# Minibinder variants against an Armatimonas VRR-NUC domain-containing protein

The target is a VRR-NUC domain-containing protein from Armatimonas sp.

Target sequence: MPGKRRDGQLCLRGMASIRPRKPRAEVEAQEQRAFFVWLRLHARQFPELRWVHAIPNGLWLGPKRGADAVELGLTAGVWDVFVPVPSSGCHGLYIELKAGRNRLTNEQVAFRTALEPLGFRFVVCRSWIEAVETVCKYLGLEKLGGQ

Starting binder: QDDDDEVDPDGNGNGNGDDDEFEPEDLEEQKERSLPNMIIFLRTTLALPDLTEEDMRQILQMTKDYLAYLLQ

Computed backbone of the complex, before any changes:
């Protein structure tokens, strides 16, 4: 983030107008939007999908709102998507959508390393389709697009 | 320096971590998959029974976002 760590007034002034994203960040957001739209629409047929949710670590909130979020428990390294339903022998599933050359951060790797032995599954996906297939396989739902 | 070299904005953390099971892919390869993926999105959502007007708005918005991405 270029002008990052500005005082709150500068971030507020630019919050709507200087949030241009590089294509990779926009790609990840588009994939995550498609993923959640797909899930919400299919939750009538597969009610378990209703509980899949995002943990909004990737939203830039400005210094003031960002500090408030941290004080309220937003935690670096937590993956962006969580399936809080025990299934497939695990207590839950974390998914991270990554685009292009984007990699897991060191904090994300540490989070997985700490929790995977505790019975959580972690999957990195490149597309909304991979994320849907991952969730459906994890929950034991019918094959995506198996008509 | 932009999002390409910048850390993923996830929690404002550093995005330069290692990825043991993840092979980076070219952004152009991702764009090439976007059109087939959009078609699958439309096929699998428009076939649903009982779509409401709000559902249709969400599908339309997502399609507009994909098209904007493809045209960049």
């Amino acid at each position: 983030m270029p002008g990052k760590r500005r005082d709150g007034q500068l971030c507020l002034r630019g919050m709507a107008s200087i949030r241009p994203r590089k294509p990779r960040a926009e790609v990840e957001a588009q994939e995550q939007r498609a993923f959640f739209v797909w899930l919400r629409l299919h939750a009538r047929q597969f009610p378990e999908l209703r509980w899949v949710h995002a943990i909004p670590n990737g939203l830039w909130l400005g210094p003031k709102r960002g500090a408030d979020a941290v004080e309220l428990g937003l935690t670096a390294g937590v993956w962006d998507v969580f399936v809080p339903v025990p299934s497939s022998g695990c207590h839950g599933l974390y998914i991270e959508l990554k685009a292009g050359r984007n990699r897991l951060t060191n904090e994300q790797v540490a989070f997985r390393t700490a929790l995977e032995p505790l019975g959580f599954r972690f999957v990195v996906c490149r597309s909304w389709i991979e994320a849907v297939e991952t969730v459906c396989k994890y929950l034991g739902l019918e094959k995506l697009g198996g008509q | 320096q932009d999002d390409d070299d910048e850390v993923d904005p996830d929690g404002n953390g550093n995005g330069n971590g290692d990825d043991d099971e993840f092979e980076p892919e070219d952004l152009e390869e991702q764009k090439e998959r976007s059109l087939p993926n959009m078609i699958i999105f439309l096929r699998t959502t428009l076939a649903l029974p009982d779509l409401t007007e709000e559902d249709m708005r969400q599908i339309l918005q997502m399609t507009k976002d994909y098209l904007a991405y493809l045209l960049q």

Nothing here is measured: all structures and effects on binding are a model's predictions.

## Design 1: p.Met62Val

Carrying p.Met62Val, the binder is predicted to bind better than the start. In its second helix, Met62 rests against target Ala34, whereas Val62 meets Arg33, Ala34 and Val37. The pose shifts, and binder Gln58 also reaches target Val37. The compact side chain probably lets the helices sit closer. This design becomes the incumbent.

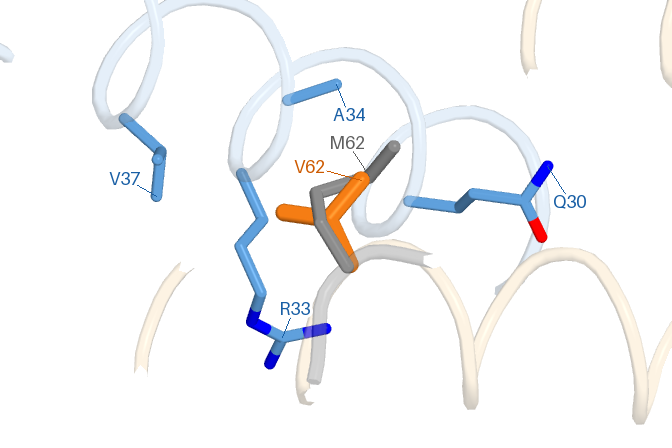
p.Met62Val, with the old side chain gray, the new one orange, and target Gln30, Arg33, Ala34 and Val37 blue. Only one of the repeated predictions is pictured each time, with dashes for its possible hydrogen bonds; the text follows the consensus of the predictions, so the two can differ.

## Design 2: p.Asp10Asn

With p.Asp10Asn, predicted binding stays put. The pose moves, but neither side chain at this binder loop position holds a contact with the target. The incumbent stands.

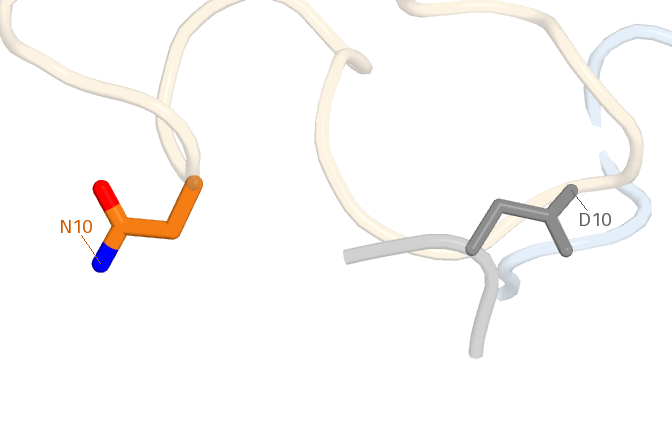
p.Asp10Asn, with the old binder overlaid on the new pose.

## Design 3: p.Val62Trp

Against the incumbent, the p.Val62Trp variant is predicted to bind far more weakly. Binder Val62 fits against target Arg33, Ala34 and Val37, while the tryptophan variant cannot be placed reliably. Its large ring may not fit between the helices. Valine stays.

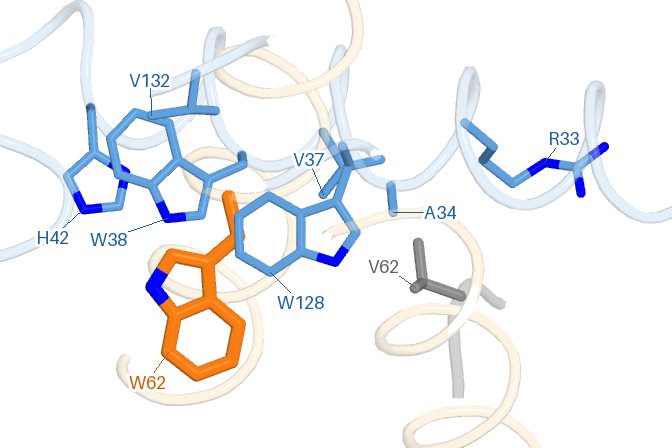
p.Val62Trp overlaid on the earlier pose, near target Arg33, Ala34, Val37, Trp38 and Trp128.

## Design 4: p.Gly13Asp

The prediction for p.Gly13Asp is little effect on affinity. Although the binder repositions, its loop residue 13 has no lasting target contact as glycine or aspartate. The change is dropped.

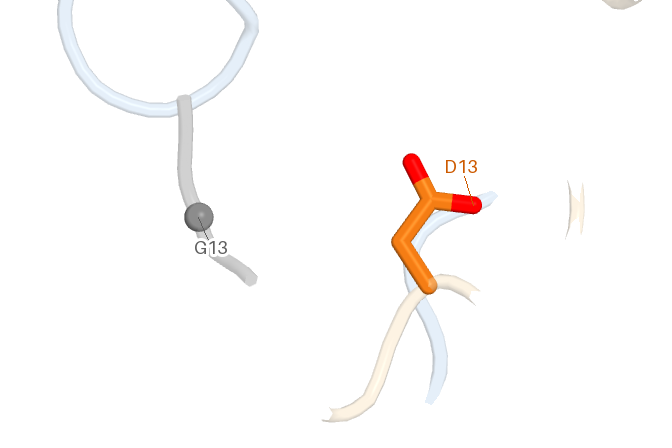
p.Gly13Asp, with the old binder superposed on the new pose.

## Design 5: p.Asp55Glu and p.Gln72Met

Carrying p.Asp55Glu and p.Gln72Met, the binder roughly matches the incumbent in modelled binding. Either acid at position 55, in the second helix, touches target Leu41 and forms a salt bridge with target Arg44, so the extra length seems immaterial. At the binder's end, Gln72 grazes target Glu26 and Met72 has no stable partner. Neither change is kept.

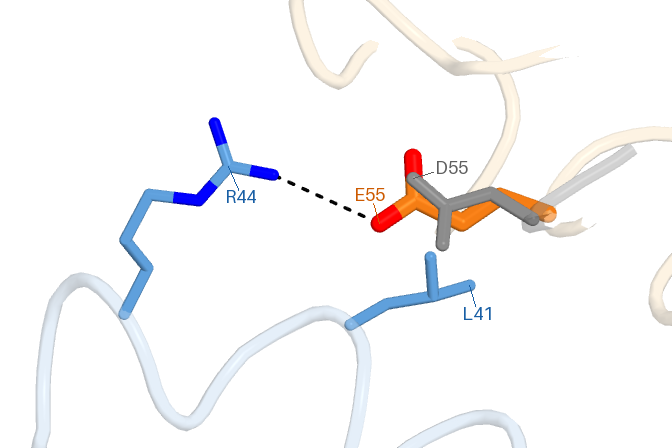
p.Asp55Glu beside target Leu41 and Arg44.

## Design 6: p.Asp2Ser and p.Asp50Glu

With p.Asp2Ser and p.Asp50Glu, computed binding holds about level. Both lie in binder loops. Position 2 has no regular contact before or after, and either acid at position 50 only brushes target Arg44. The incumbent remains.

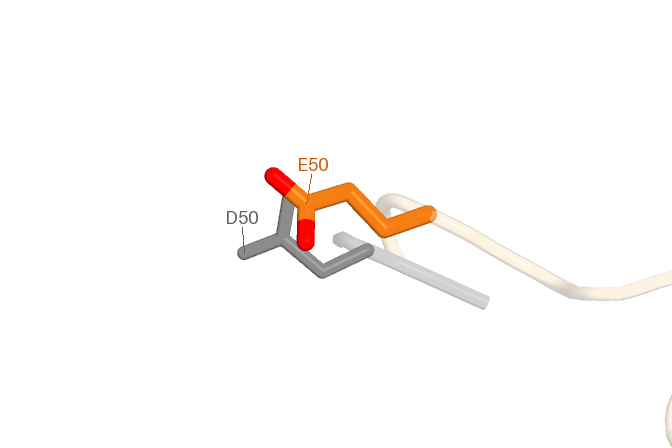
Close-up of p.Asp50Glu.

## Design 7: p.Arg33Glu

Compared with the incumbent, the p.Arg33Glu variant is predicted to bind more tightly. Binder Arg33, in the first helix, just reaches target Arg126, while Glu33 makes no persistent contact. The pose shifts and binder Gln30 leaves target Ala99. No new bond accounts for the gain, but relief of repulsion between the two arginines might. This design becomes the incumbent.

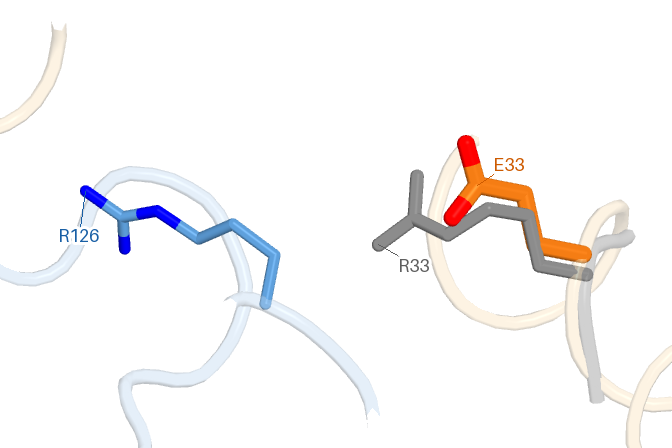
p.Arg33Glu near target Arg126.

## Design 8: p.Glu21Lys and p.Glu28Asp

For p.Glu21Lys with p.Glu28Asp, the forecast is much the same affinity. Binder loop residue Glu21 skims target Lys22, Pro23 and Arg24. Lys21 hydrogen-bonds to that arginine through its backbone, which needs no particular side chain. Position 28, in the first helix, stays unengaged, and binder Gln30 regains target Ala99. Both changes are set aside.

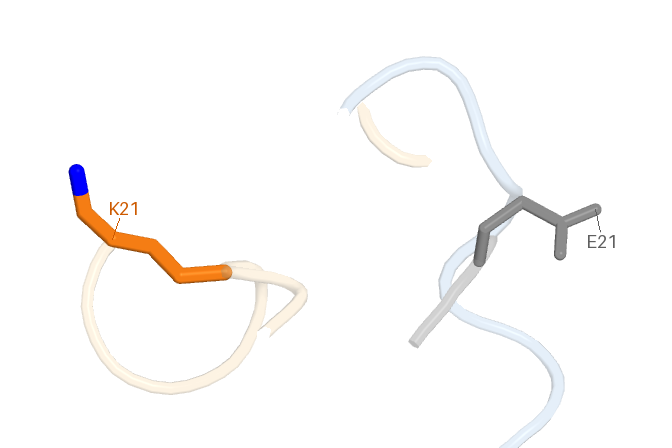
p.Glu21Lys, with the old binder overlaid on the new pose.

## Design 9: p.Pro24Met

Carrying p.Pro24Met, the binder is essentially unchanged in predicted binding. The pose shifts, but neither proline nor methionine at this first-helix position settles against the target. The incumbent is retained.

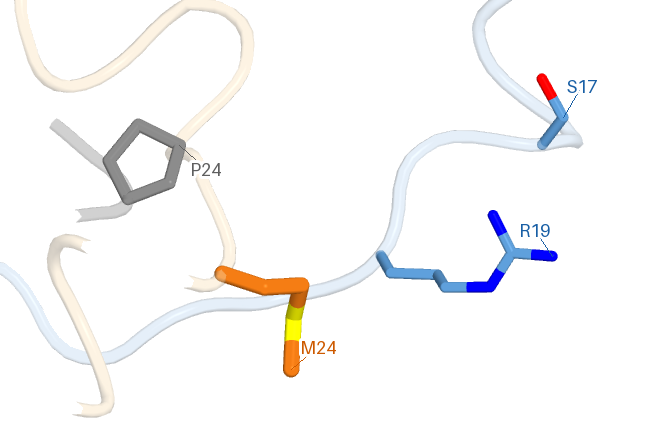
p.Pro24Met with target Ser17 and Arg19.

## Design 10: p.Asp26Glu and p.Tyr69Leu

With p.Asp26Glu and p.Tyr69Leu, predicted binding goes up. In the binder's first helix, Asp26 lies against target Arg101 and forms a salt bridge with it. Glu26 keeps both interactions, adding a hydrogen bond to the Arg101 backbone and a salt bridge to target Arg24. In the second helix, Leu69 covers target Val27 as Tyr69 does. Glutamate's longer reach is a plausible explanation, but neither change is tested alone, so the credit cannot be divided. Both enter the incumbent.

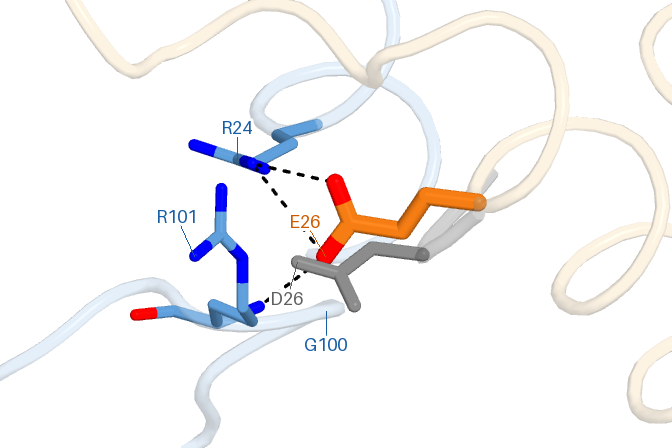
p.Asp26Glu among target Arg24, Gly100 and Arg101.

## Design 11: p.Tyr66Arg

Set against the incumbent, the p.Tyr66Arg variant is expected to bind far more weakly. Binder Tyr66, in the second helix, leans on target Gln30 and Glu31 and hydrogen-bonds to Glu31 and Trp128. The arginine variant yields no trustworthy pose. A flexible, charged chain presumably cannot replace a rigid ring that both fills space and positions a hydroxyl. Tyrosine stays.

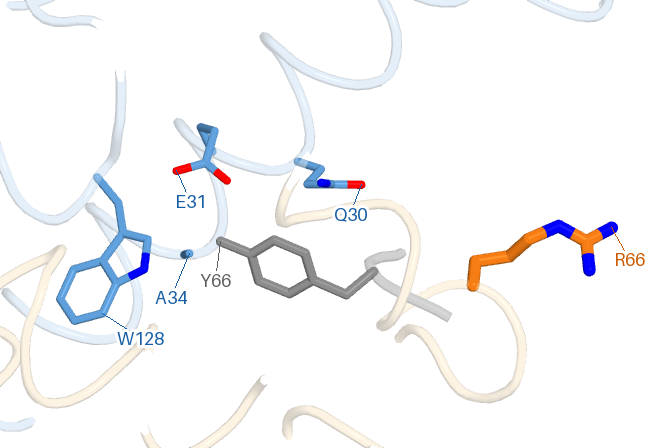
p.Tyr66Arg overlaid on the earlier pose, with target Gln30, Glu31, Ala34 and Trp128.

## Design 12: p.Asp10Asn

On the present incumbent, p.Asp10Asn registers as a predicted affinity gain. Binder loop residue 10 again lacks a stable contact in either form. As the pose shifts, binder Phe41 gains packing against target Trp38, and binder Tyr66 loses its packing against target Gln30. Any effect seems indirect, and the contacts do not explain why the same change is neutral in design 2. It is carried forward.

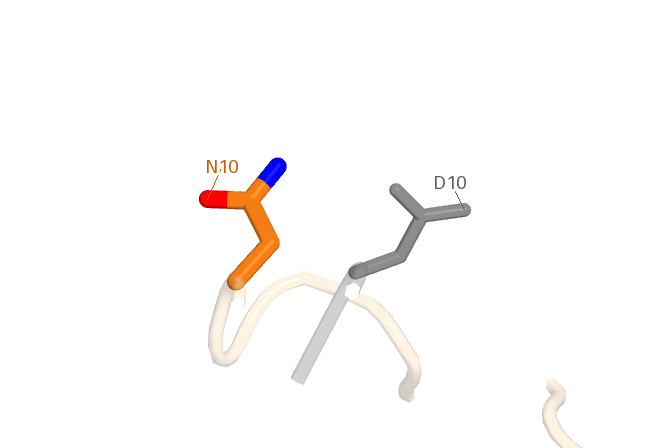
Close-up of p.Asp10Asn.

## Design 13: p.Phe22Glu

Carrying p.Phe22Glu, the binder falls behind the incumbent in predicted binding. Its loop residue Phe22 spans target Pro23, Arg24 and Val27. Glu22 keeps the first two and hydrogen-bonds to the Arg24 backbone, but gives up Val27. Binder Glu26 also loses its packing against target Arg101, while binder Tyr66 regains target Gln30. The new hydrogen bond apparently does not repay the lost nonpolar contact. Phenylalanine stays.

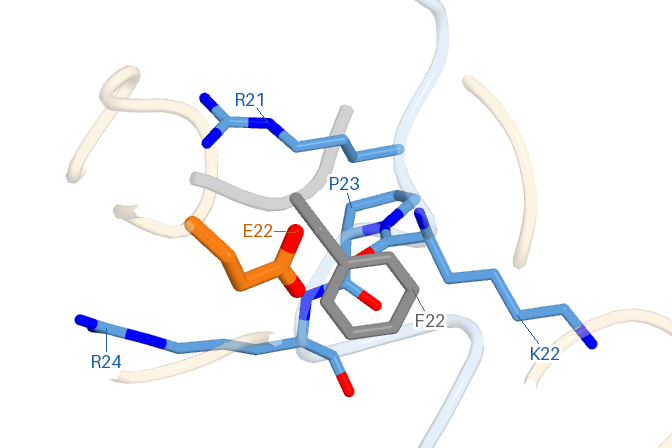
p.Phe22Glu near target Arg21, Lys22, Pro23 and Arg24, with the old binder overlaid on the new pose.

## Design 14: p.Asp18Leu and p.Asp20Glu

With p.Asp18Leu and p.Asp20Glu, modelled binding stays about where it is. Both binder loop aspartates lightly touch target Arg24 and Asn102, and Asp18 also grazes target Arg103. Leu18 finds no steady partner, while Glu20 forms a backbone-to-backbone hydrogen bond with Arg24. Binder Leu69 picks up target Lys22. These exchanges bring no evident net benefit, and neither change is kept.

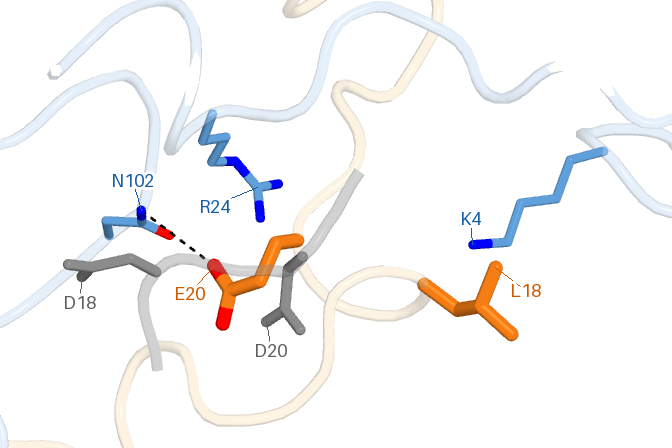
p.Asp18Leu and p.Asp20Glu near target Lys4, Arg24 and Asn102, with the old binder overlaid on the new pose.

## Design 15: p.Val62Trp

Versus the present incumbent, the p.Val62Trp variant is predicted to bind far more weakly. Binder Trp62 retains valine's contacts with target Arg33 and Ala34 and hydrogen-bonds to target Gln30, but loses Val37. In the shifted pose, binder Gln58 and Asp65 stop packing against target Val37 and Gln30, respectively, and binder Asn37 loses its backbone hydrogen bond to target Trp128. Binder Glu33 also nears the like-charged target Glu130. The bulky ring appears to push the binder out of register, so valine stays.

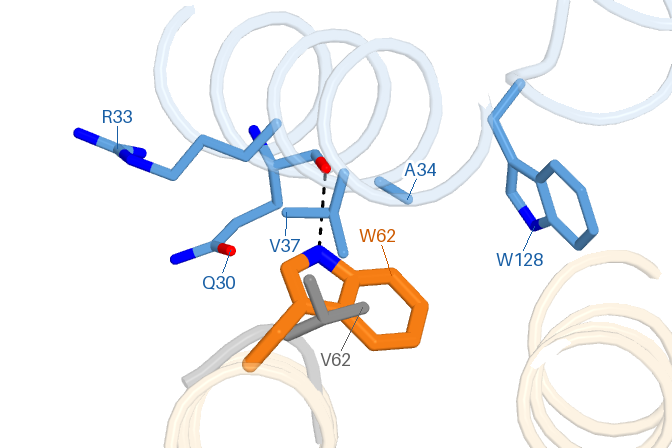
p.Val62Trp with target Gln30, Arg33, Ala34, Val37 and Trp128.

## Design 16: p.Gln61Met

The prediction for p.Gln61Met is a large affinity loss. Binder Gln61, in the second helix, rests on target Arg33, whereas Met61 holds no contact. The pose shifts, costing binder Glu26 its packing and hydrogen bond with target Arg101, and binder Asn37 its backbone hydrogen bond to target Trp128. A polar amide may suit the arginine's surroundings better, though that local contact hardly explains such distant losses. The incumbent stands.

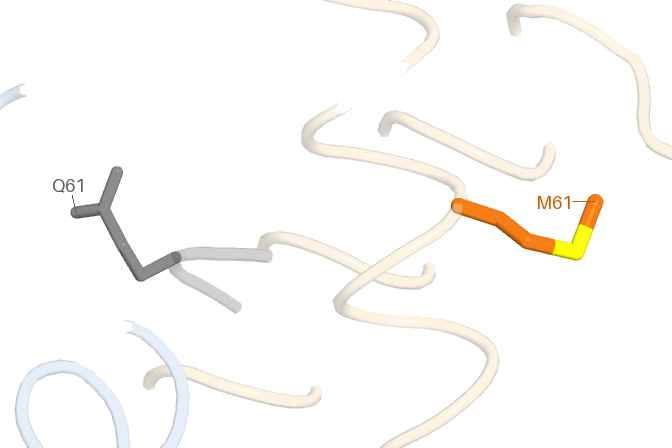
p.Gln61Met, with the old binder superposed on the new pose.

## The best design and what the target favors

Design 12 is the best overall, with predicted binding far better than the start. It carries p.Asp10Asn, p.Asp26Glu, p.Arg33Glu, p.Met62Val and p.Tyr69Leu.

Final binder: QDDDDEVDPNGNGNGNGDDDEFEPEELEEQKEESLPNMIIFLRTTLALPDLTEEDMRQILQVTKDYLALLLQ

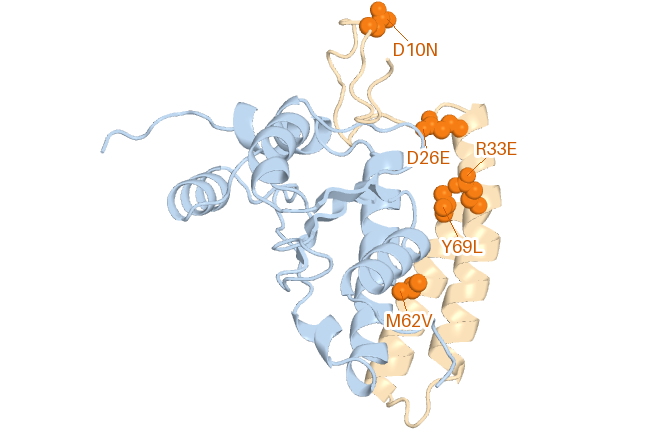
The final complex, with the target pale blue, the binder pale orange and side chains that differ from the start as orange spheres.

The predictions favor a closely fitted hydrophobic center. Binder Ile40 and Phe41 together cover target Ala34, Val37, Trp38, Trp128 and Ile129, while binder Thr45, Leu48 and Ile59 gather around target Leu41. These positions are never varied, so their importance is inferred from contacts. Among tested binder positions, 62 does best with compact valine, 66 with tyrosine's ring and hydroxyl, and 22 with a nonpolar ring that reaches target Val27.

Around that center, the predictions favor polar and acidic partners for the target's arginines. These include binder Gln61 beside target Arg33, and binder Glu26, tested only alongside Leu69, between target Arg24 and Arg101. Either acid serves at binder position 55, and glutamate is preferred to arginine at binder position 33.

The predictions argue against a bulky ring at binder position 62, charged replacements for the aromatics at 22 and 66, and methionine at 61. Changes with little target contact mostly leave predicted binding alone, although p.Asp10Asn shows that their effect can depend on the rest of the binder.